User: What surface of archaeal molybdopterin converting factor, subunit 1, does this 88-residue minibinder cover?

Target: MVKVKVKYFARFRQLAGVDEEEIELPEGARVRDLIEEIKKRHEKFKEEVFGEGYDEDADVNIAVNGRYVSWDEELKDGDVVGVFPPVSGG

Starting binder: NEKKLSKKDLNIAVDNIETAAWILKQNGEKDPLRALRNGDFDLKNPYLRQFAKSVKKMIKRYEKENGEKITYVEIMDTAIKAYKKRFQ

Structure prediction before any mutation:
Amino acid sequence: MVKVKVKYFARFRQLAGVDEEEIELPEGARVRDLIEEIKKRHEKFKEEVFGEGYDEDADVNIAVNGRYVSWDEELKDGDVVGVFPPVSGG
Amino acid sequence: NEKKLSKKDLNIAVDNIETAAWILKQNGEKDPLRALRNGDFDLKNPYLRQFAKSVKKMIKRYEKENGEKITYVEIMDTAIKAYKKRFQ
């Protein structure tokens, strides 16, 4: 099992209802598997961010240990995954 | 710093600082808020590049709305003060 810490920023914090949480995934799990688990845990987040017509990469930024990664990136035990919206700036 | 951003722009800046500071910290920065205030960060990072662009847009909006100049540092001093008040 791989344990990762997920941190939510800006409006995603309100949508998830927590600032951070620990999520456990099978060995070999990738970022996309983590996103599916987040969706299962947080239906409001899923509906508001991944609703009808969403692009997986368009409305969610994922940084693992502060680095942008593809959703195919494999997660490692102890990774810290930041989940945040695009920079707001009108 | 006595110059004041609109409530909307201040809230935008505070949210953006929270995320940018976390990115800097994860990449080894020991004083993220000072680095952001001084513009001492790598624009090769996509989020930090967009962060800098967002502040440039705030400068333009402020100057249009208030008829006076504002600097990057003045915006950052105001926004960091609000950030600290929210997250202390």

Reply: It covers a largely nonpolar strand surface around target F9, A63 and F84, the neighboring R13, the loop carrying G66 and Y68, and the tail around V87 and S88. Binder helices 1 and 3 supply most contacts. All structures and binding effects here are computed predictions, not measurements. Each candidate is built on, and compared with, the best design so far, called the template.

User: Tell me what W22N+F87W does to affinity. Binder W22, in helix 1, lies against target K7, F9, A63, G66, V80 and G82; binder F87, in helix 4, grazes target R13.

Reply: It lowers predicted affinity sharply, and no reliable pose emerges. Asparagine probably cannot replace the broad indole ring, though this pair does not separate the two effects.

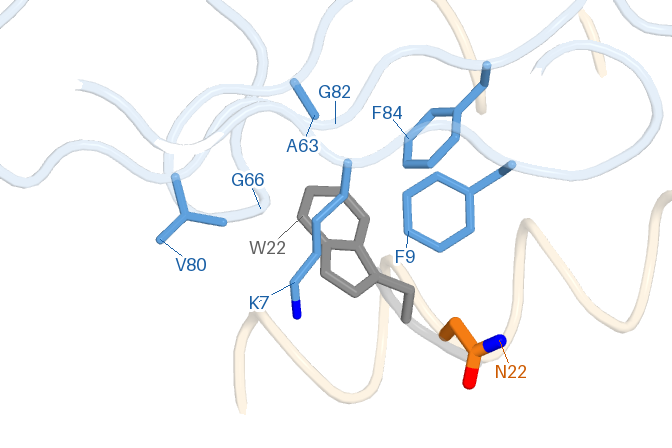
W22N beside target F9, A63 and G82, with the old side chain gray, the new one orange and target residues blue. Here and below, any dashes link polar atoms that lie close in one sampled model; some don't hold up in repeat predictions, and the text doesn't count them.

User: Should E18R+Y47G keep, gain or lose binding? Binder E18, in helix 1, touches target F9 and forms a salt bridge with R13; binder Y47, in helix 3, meets target Y68, F84 and V87.

Reply: It is expected to lose binding heavily, with no dependable placement. Charge repulsion from target R13 and the missing aromatic ring could both contribute.

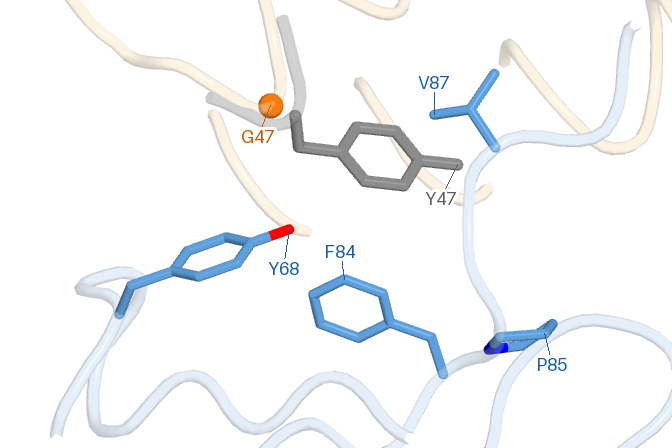
Y47G laid onto the template's pose, near target Y68, F84, P85 and V87.

User: Does W22H+K57N tighten or loosen the complex? Binder W22 covers the target's strands, while K57, in helix 3, brushes target G89 and G90.

Reply: It greatly loosens the modelled complex, leaving the pose uncertain. Histidine may be too small and polar for that patch, although K57N could share responsibility.

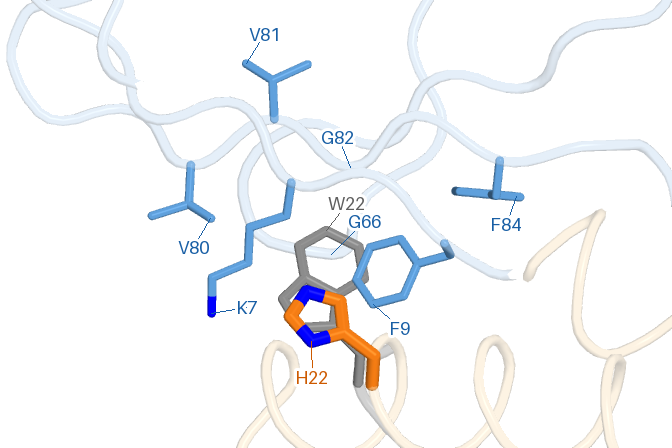
W22H beside target K7, F9, G82 and F84.

User: What does R61Y do to affinity? This helix 3 arginine only skims target G89.

Reply: Predicted affinity is about unchanged. Tyrosine finds no lasting contact, and binder S54 loses its hydrogen bond to the target S88 backbone, suggesting that neither original contact matters much.

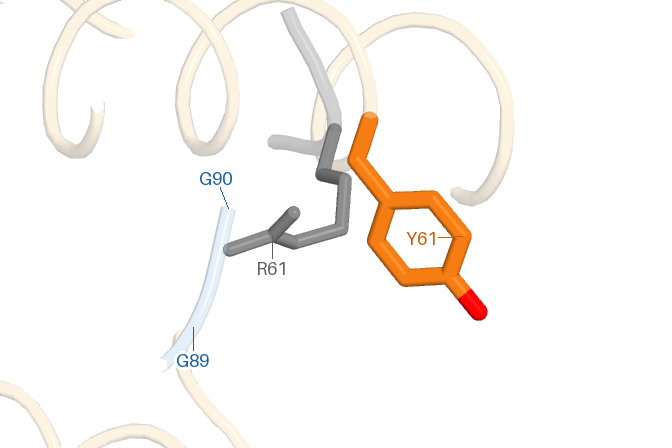
R61Y near target G89 and G90.

User: Should N45T keep, gain or lose binding? This binder loop residue just reaches target G66.

Reply: It is expected to keep it. Threonine rests against target Y68, and the binder Y47 backbone gains a hydrogen bond to that tyrosine, yet these additions bring no clear benefit.

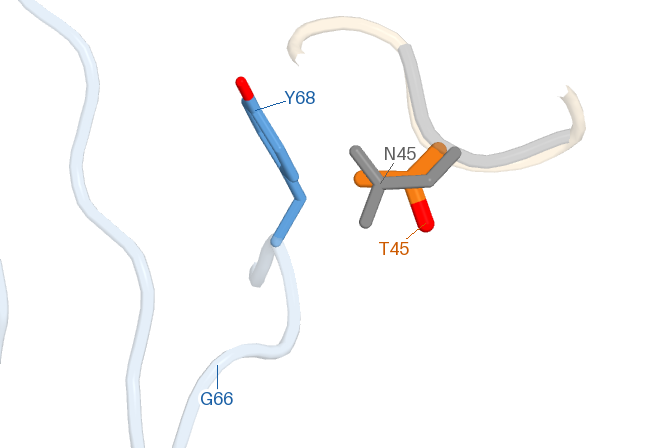
N45T near target G66 and Y68.

User: Does K57T tighten or loosen the complex? This helix 3 lysine makes only glancing contact with target G89 and G90.

Reply: Neither; the modelled complex is about as stable. Threonine just reaches target G89, and binder S54 loses its bond to the target S88 backbone. The long, charged side chain seems unnecessary here.

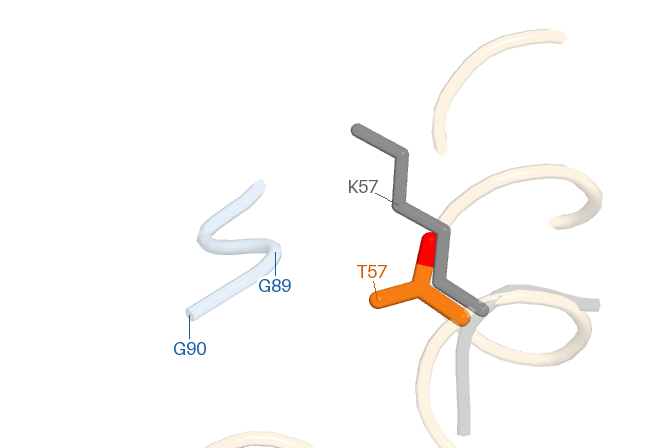
K57T near target G89 and G90.

User: Tell me what S54T does to affinity. This helix 3 serine hydrogen-bonds to the target S88 backbone.

Reply: It leaves predicted affinity much the same. Threonine trades that bond for contact with target V87, while binder W22 loses target V80. The changes may be minor or may cancel.

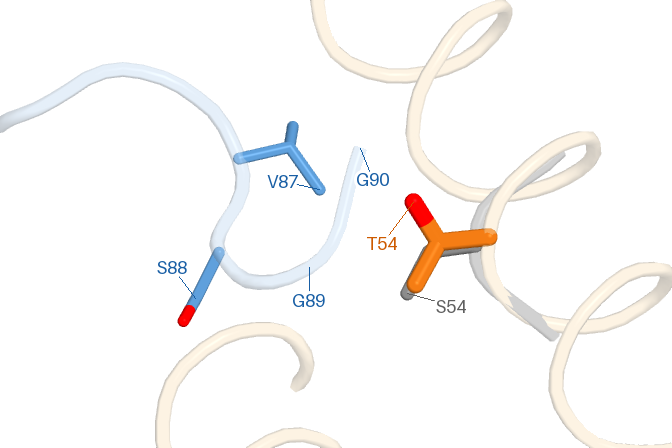
S54T beside target V87, S88, G89 and G90.

User: Should F41Y keep, gain or lose binding? This binder loop residue has no persistent target contact.

Reply: It is expected to keep it, probably because tyrosine also stays clear of the target. Elsewhere, binder F87 settles against target R13 and binder S54 loses its hydrogen bond.

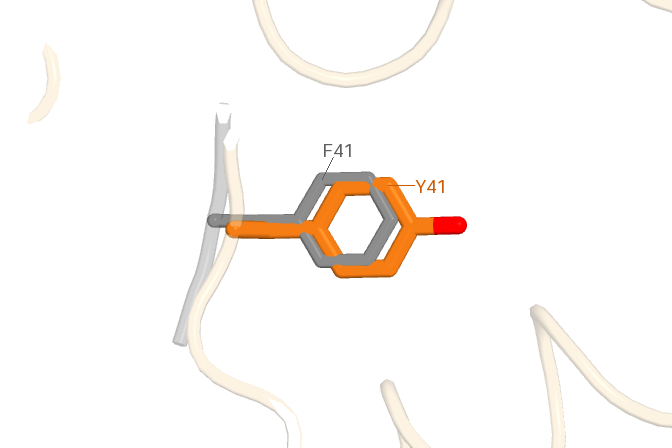
F41Y, with no target residue close enough to draw.

User: Does W22G tighten or loosen the complex? It replaces the tryptophan lying across the target's strands.

Reply: It loosens the modelled complex drastically, with no trustworthy pose. This isolates binder position 22: glycine removes the ring's packing surface and may also destabilize helix 1. A need for a large nonpolar side chain fits the asparagine and histidine candidates too.

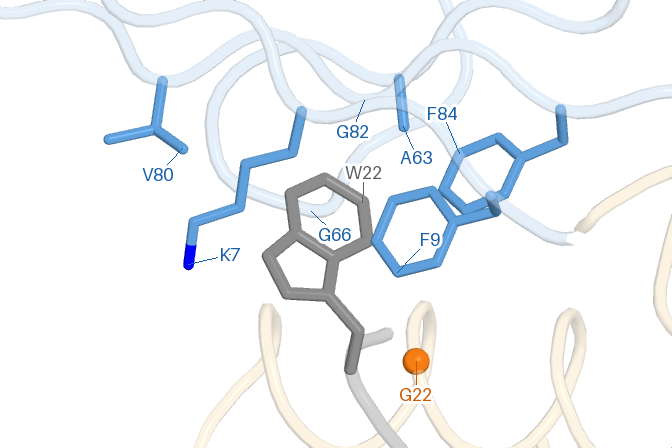
W22G beside target F9, A63, V80 and G82.

User: What does F87L do to affinity? This binder phenylalanine lightly touches target R13.

Reply: Predicted affinity stays similar. Leucine makes no stable contact, and binder W22 slips from target V80. The phenyl ring seems dispensable.

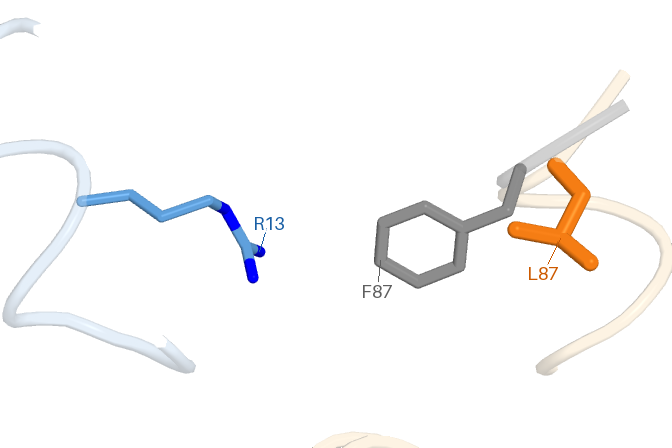
F87L near target R13.

User: Should D15E+F51D keep, gain or lose binding? Binder D15, in helix 1, rests on target A10; binder F51, in helix 3, grazes target V87.

Reply: It is expected to keep it, so the starting binder remains the template. Both contacts persist; plausibly little changes because glutamate preserves the charge and position 51 is peripheral to the interface.

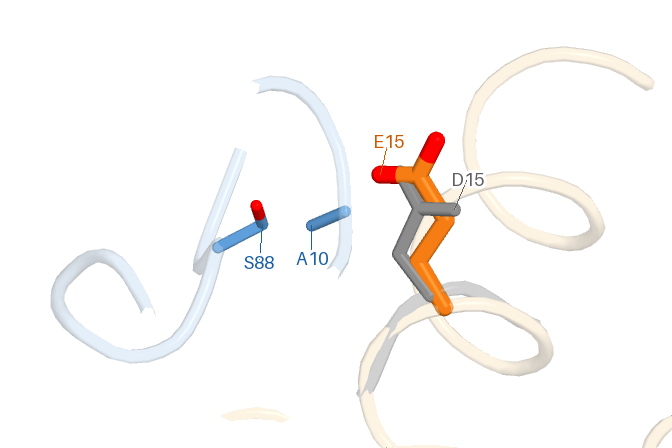
D15E near target A10 and S88.

User: Does Q26M+N45D tighten or loosen the complex? Binder Q26, in helix 1, lies against target N65 and G66; binder N45 brushes that same glycine.

Reply: It greatly tightens the modelled complex, and this becomes the template. Methionine keeps both contacts and reaches target V80, while aspartate touches and hydrogen-bonds to target Y68. Binder W22 and Y47 give up contact with target V80 and Y68, respectively. Methionine plausibly suits the nonpolar valine, and a carboxylate can accept a hydrogen bond from a tyrosine's hydroxyl, but neither substitution can be credited alone.

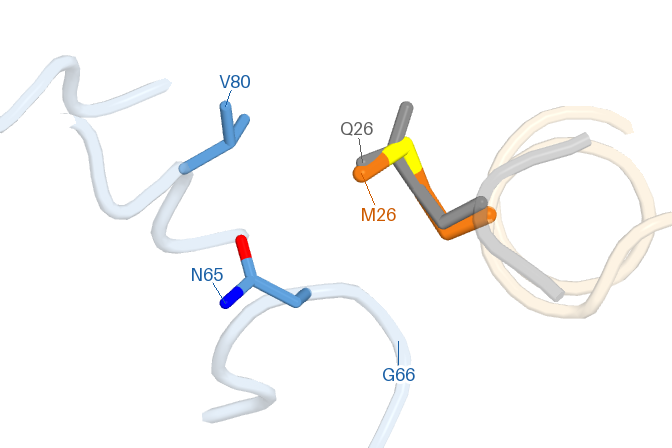
Q26M beside target N65, G66 and V80.

User: Tell me what E18F+M26N does to affinity. Binder E18 meets target F9 and R13; binder M26 meets target N65, G66 and V80.

Reply: It lowers predicted affinity severely, and no convincing arrangement emerges. Phenylalanine cannot form the salt bridge, and asparagine is shorter and more polar than methionine; either could explain the loss. The template stands.

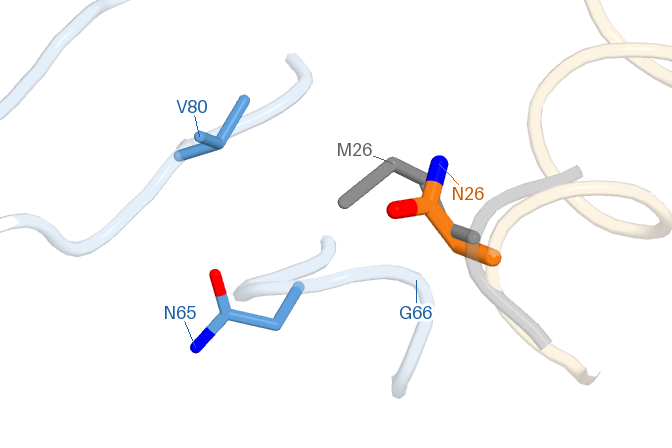
M26N beside target N65, G66 and V80.

User: Should I23L keep, gain or lose binding? This helix 1 isoleucine sits against target F84.

Reply: It is expected to gain binding, and L23 joins the template. Leucine touches the same residue, so the contacts alone do not explain the gain. Its different branching may fit the ring better, and it generally favors helices more than isoleucine does.

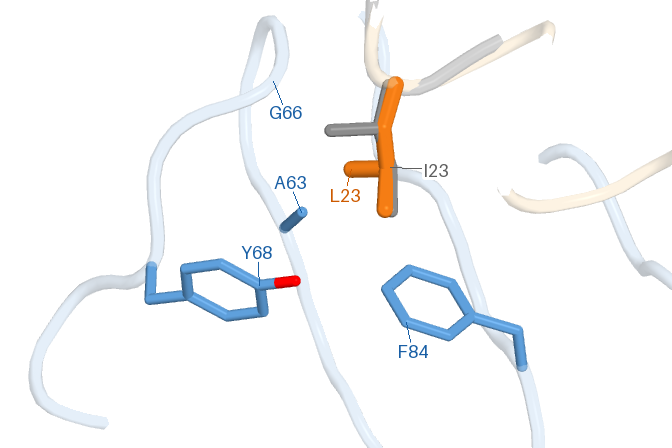
I23L near target A63, G66, Y68 and F84.

User: Does E18D tighten or loosen the complex? In this template, binder E18 touches target F9, pairs with target R13 and hydrogen-bonds to the target A10 backbone.

Reply: It tightens the modelled complex, and D18 is carried forward. Aspartate drops the backbone bond but keeps the other contacts. Binder D15 gains a salt bridge with target R13, binder T19 reaches target F9, and binder W22 reaches target V81. The shorter acid may let helix 1 seat more snugly.

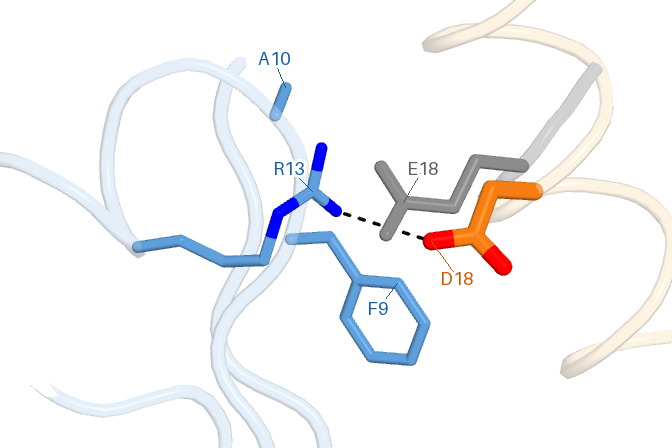
E18D beside target F9, A10 and R13.

User: What does R61L do to affinity? Binder R61 still just skims target G89.

Reply: Predicted affinity hardly moves, so the template keeps arginine. Leucine, like tyrosine, finds no lasting contact, consistent with a position that contributes little.

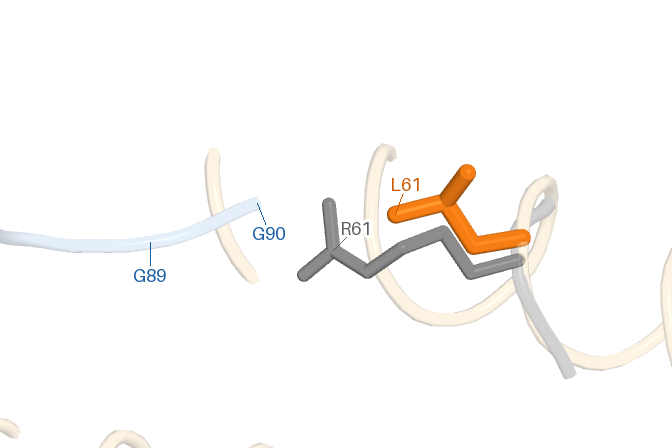
R61L near target G89 and G90.

User: Should N16E keep, gain or lose binding? This helix 1 asparagine hydrogen-bonds to the target S88 backbone.

Reply: It is expected to gain binding, and E16 enters the template. Glutamate bonds to the same backbone, leaving the cause unclear. A charged acceptor or a better helix-forming residue might help.

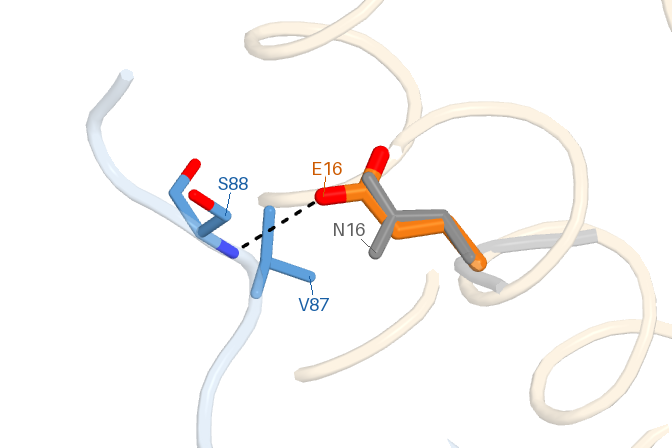
N16E beside target V87 and S88.

User: Which design ranks highest overall?

Reply: The one carrying N16E+E18D+I23L+Q26M+N45D, which has a confidently modelled interface and is predicted to bind far better than the start.

Its sequence: NEKKLSKKDLNIAVDEIDTAAWLLKMNGEKDPLRALRNGDFDLKDPYLRQFAKSVKKMIKRYEKENGEKITYVEIMDTAIKAYKKRFQ

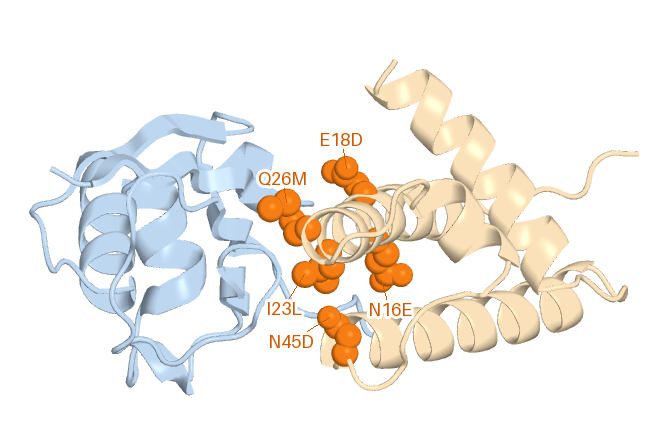
The whole final complex, with the target pale blue, the binder pale orange and side chains that differ from the start as orange spheres.

User: What does this target want from a binder?

Reply: The predictions favor a nonpolar face on binder helix 1: tryptophan at 22 across the target's strands, leucine at 23 against target F84, and methionine at 26 reaching target V80. Around it they favor binder acids: E16 at the target S88 backbone, the short D18 at target R13, and D45 at target Y68, though D45 and M26 are supported only as a pair. Binder Y47 adds aromatic contact with target F84 and V87.

They argue against shrinking binder W22 and, from paired substitutions only, against replacing the acid at 18, removing the ring at 47 or putting a short polar residue at 26. Binder positions 41, 51, 54, 57, 61 and 87 each tolerate at least one substitution, with no predicted gain.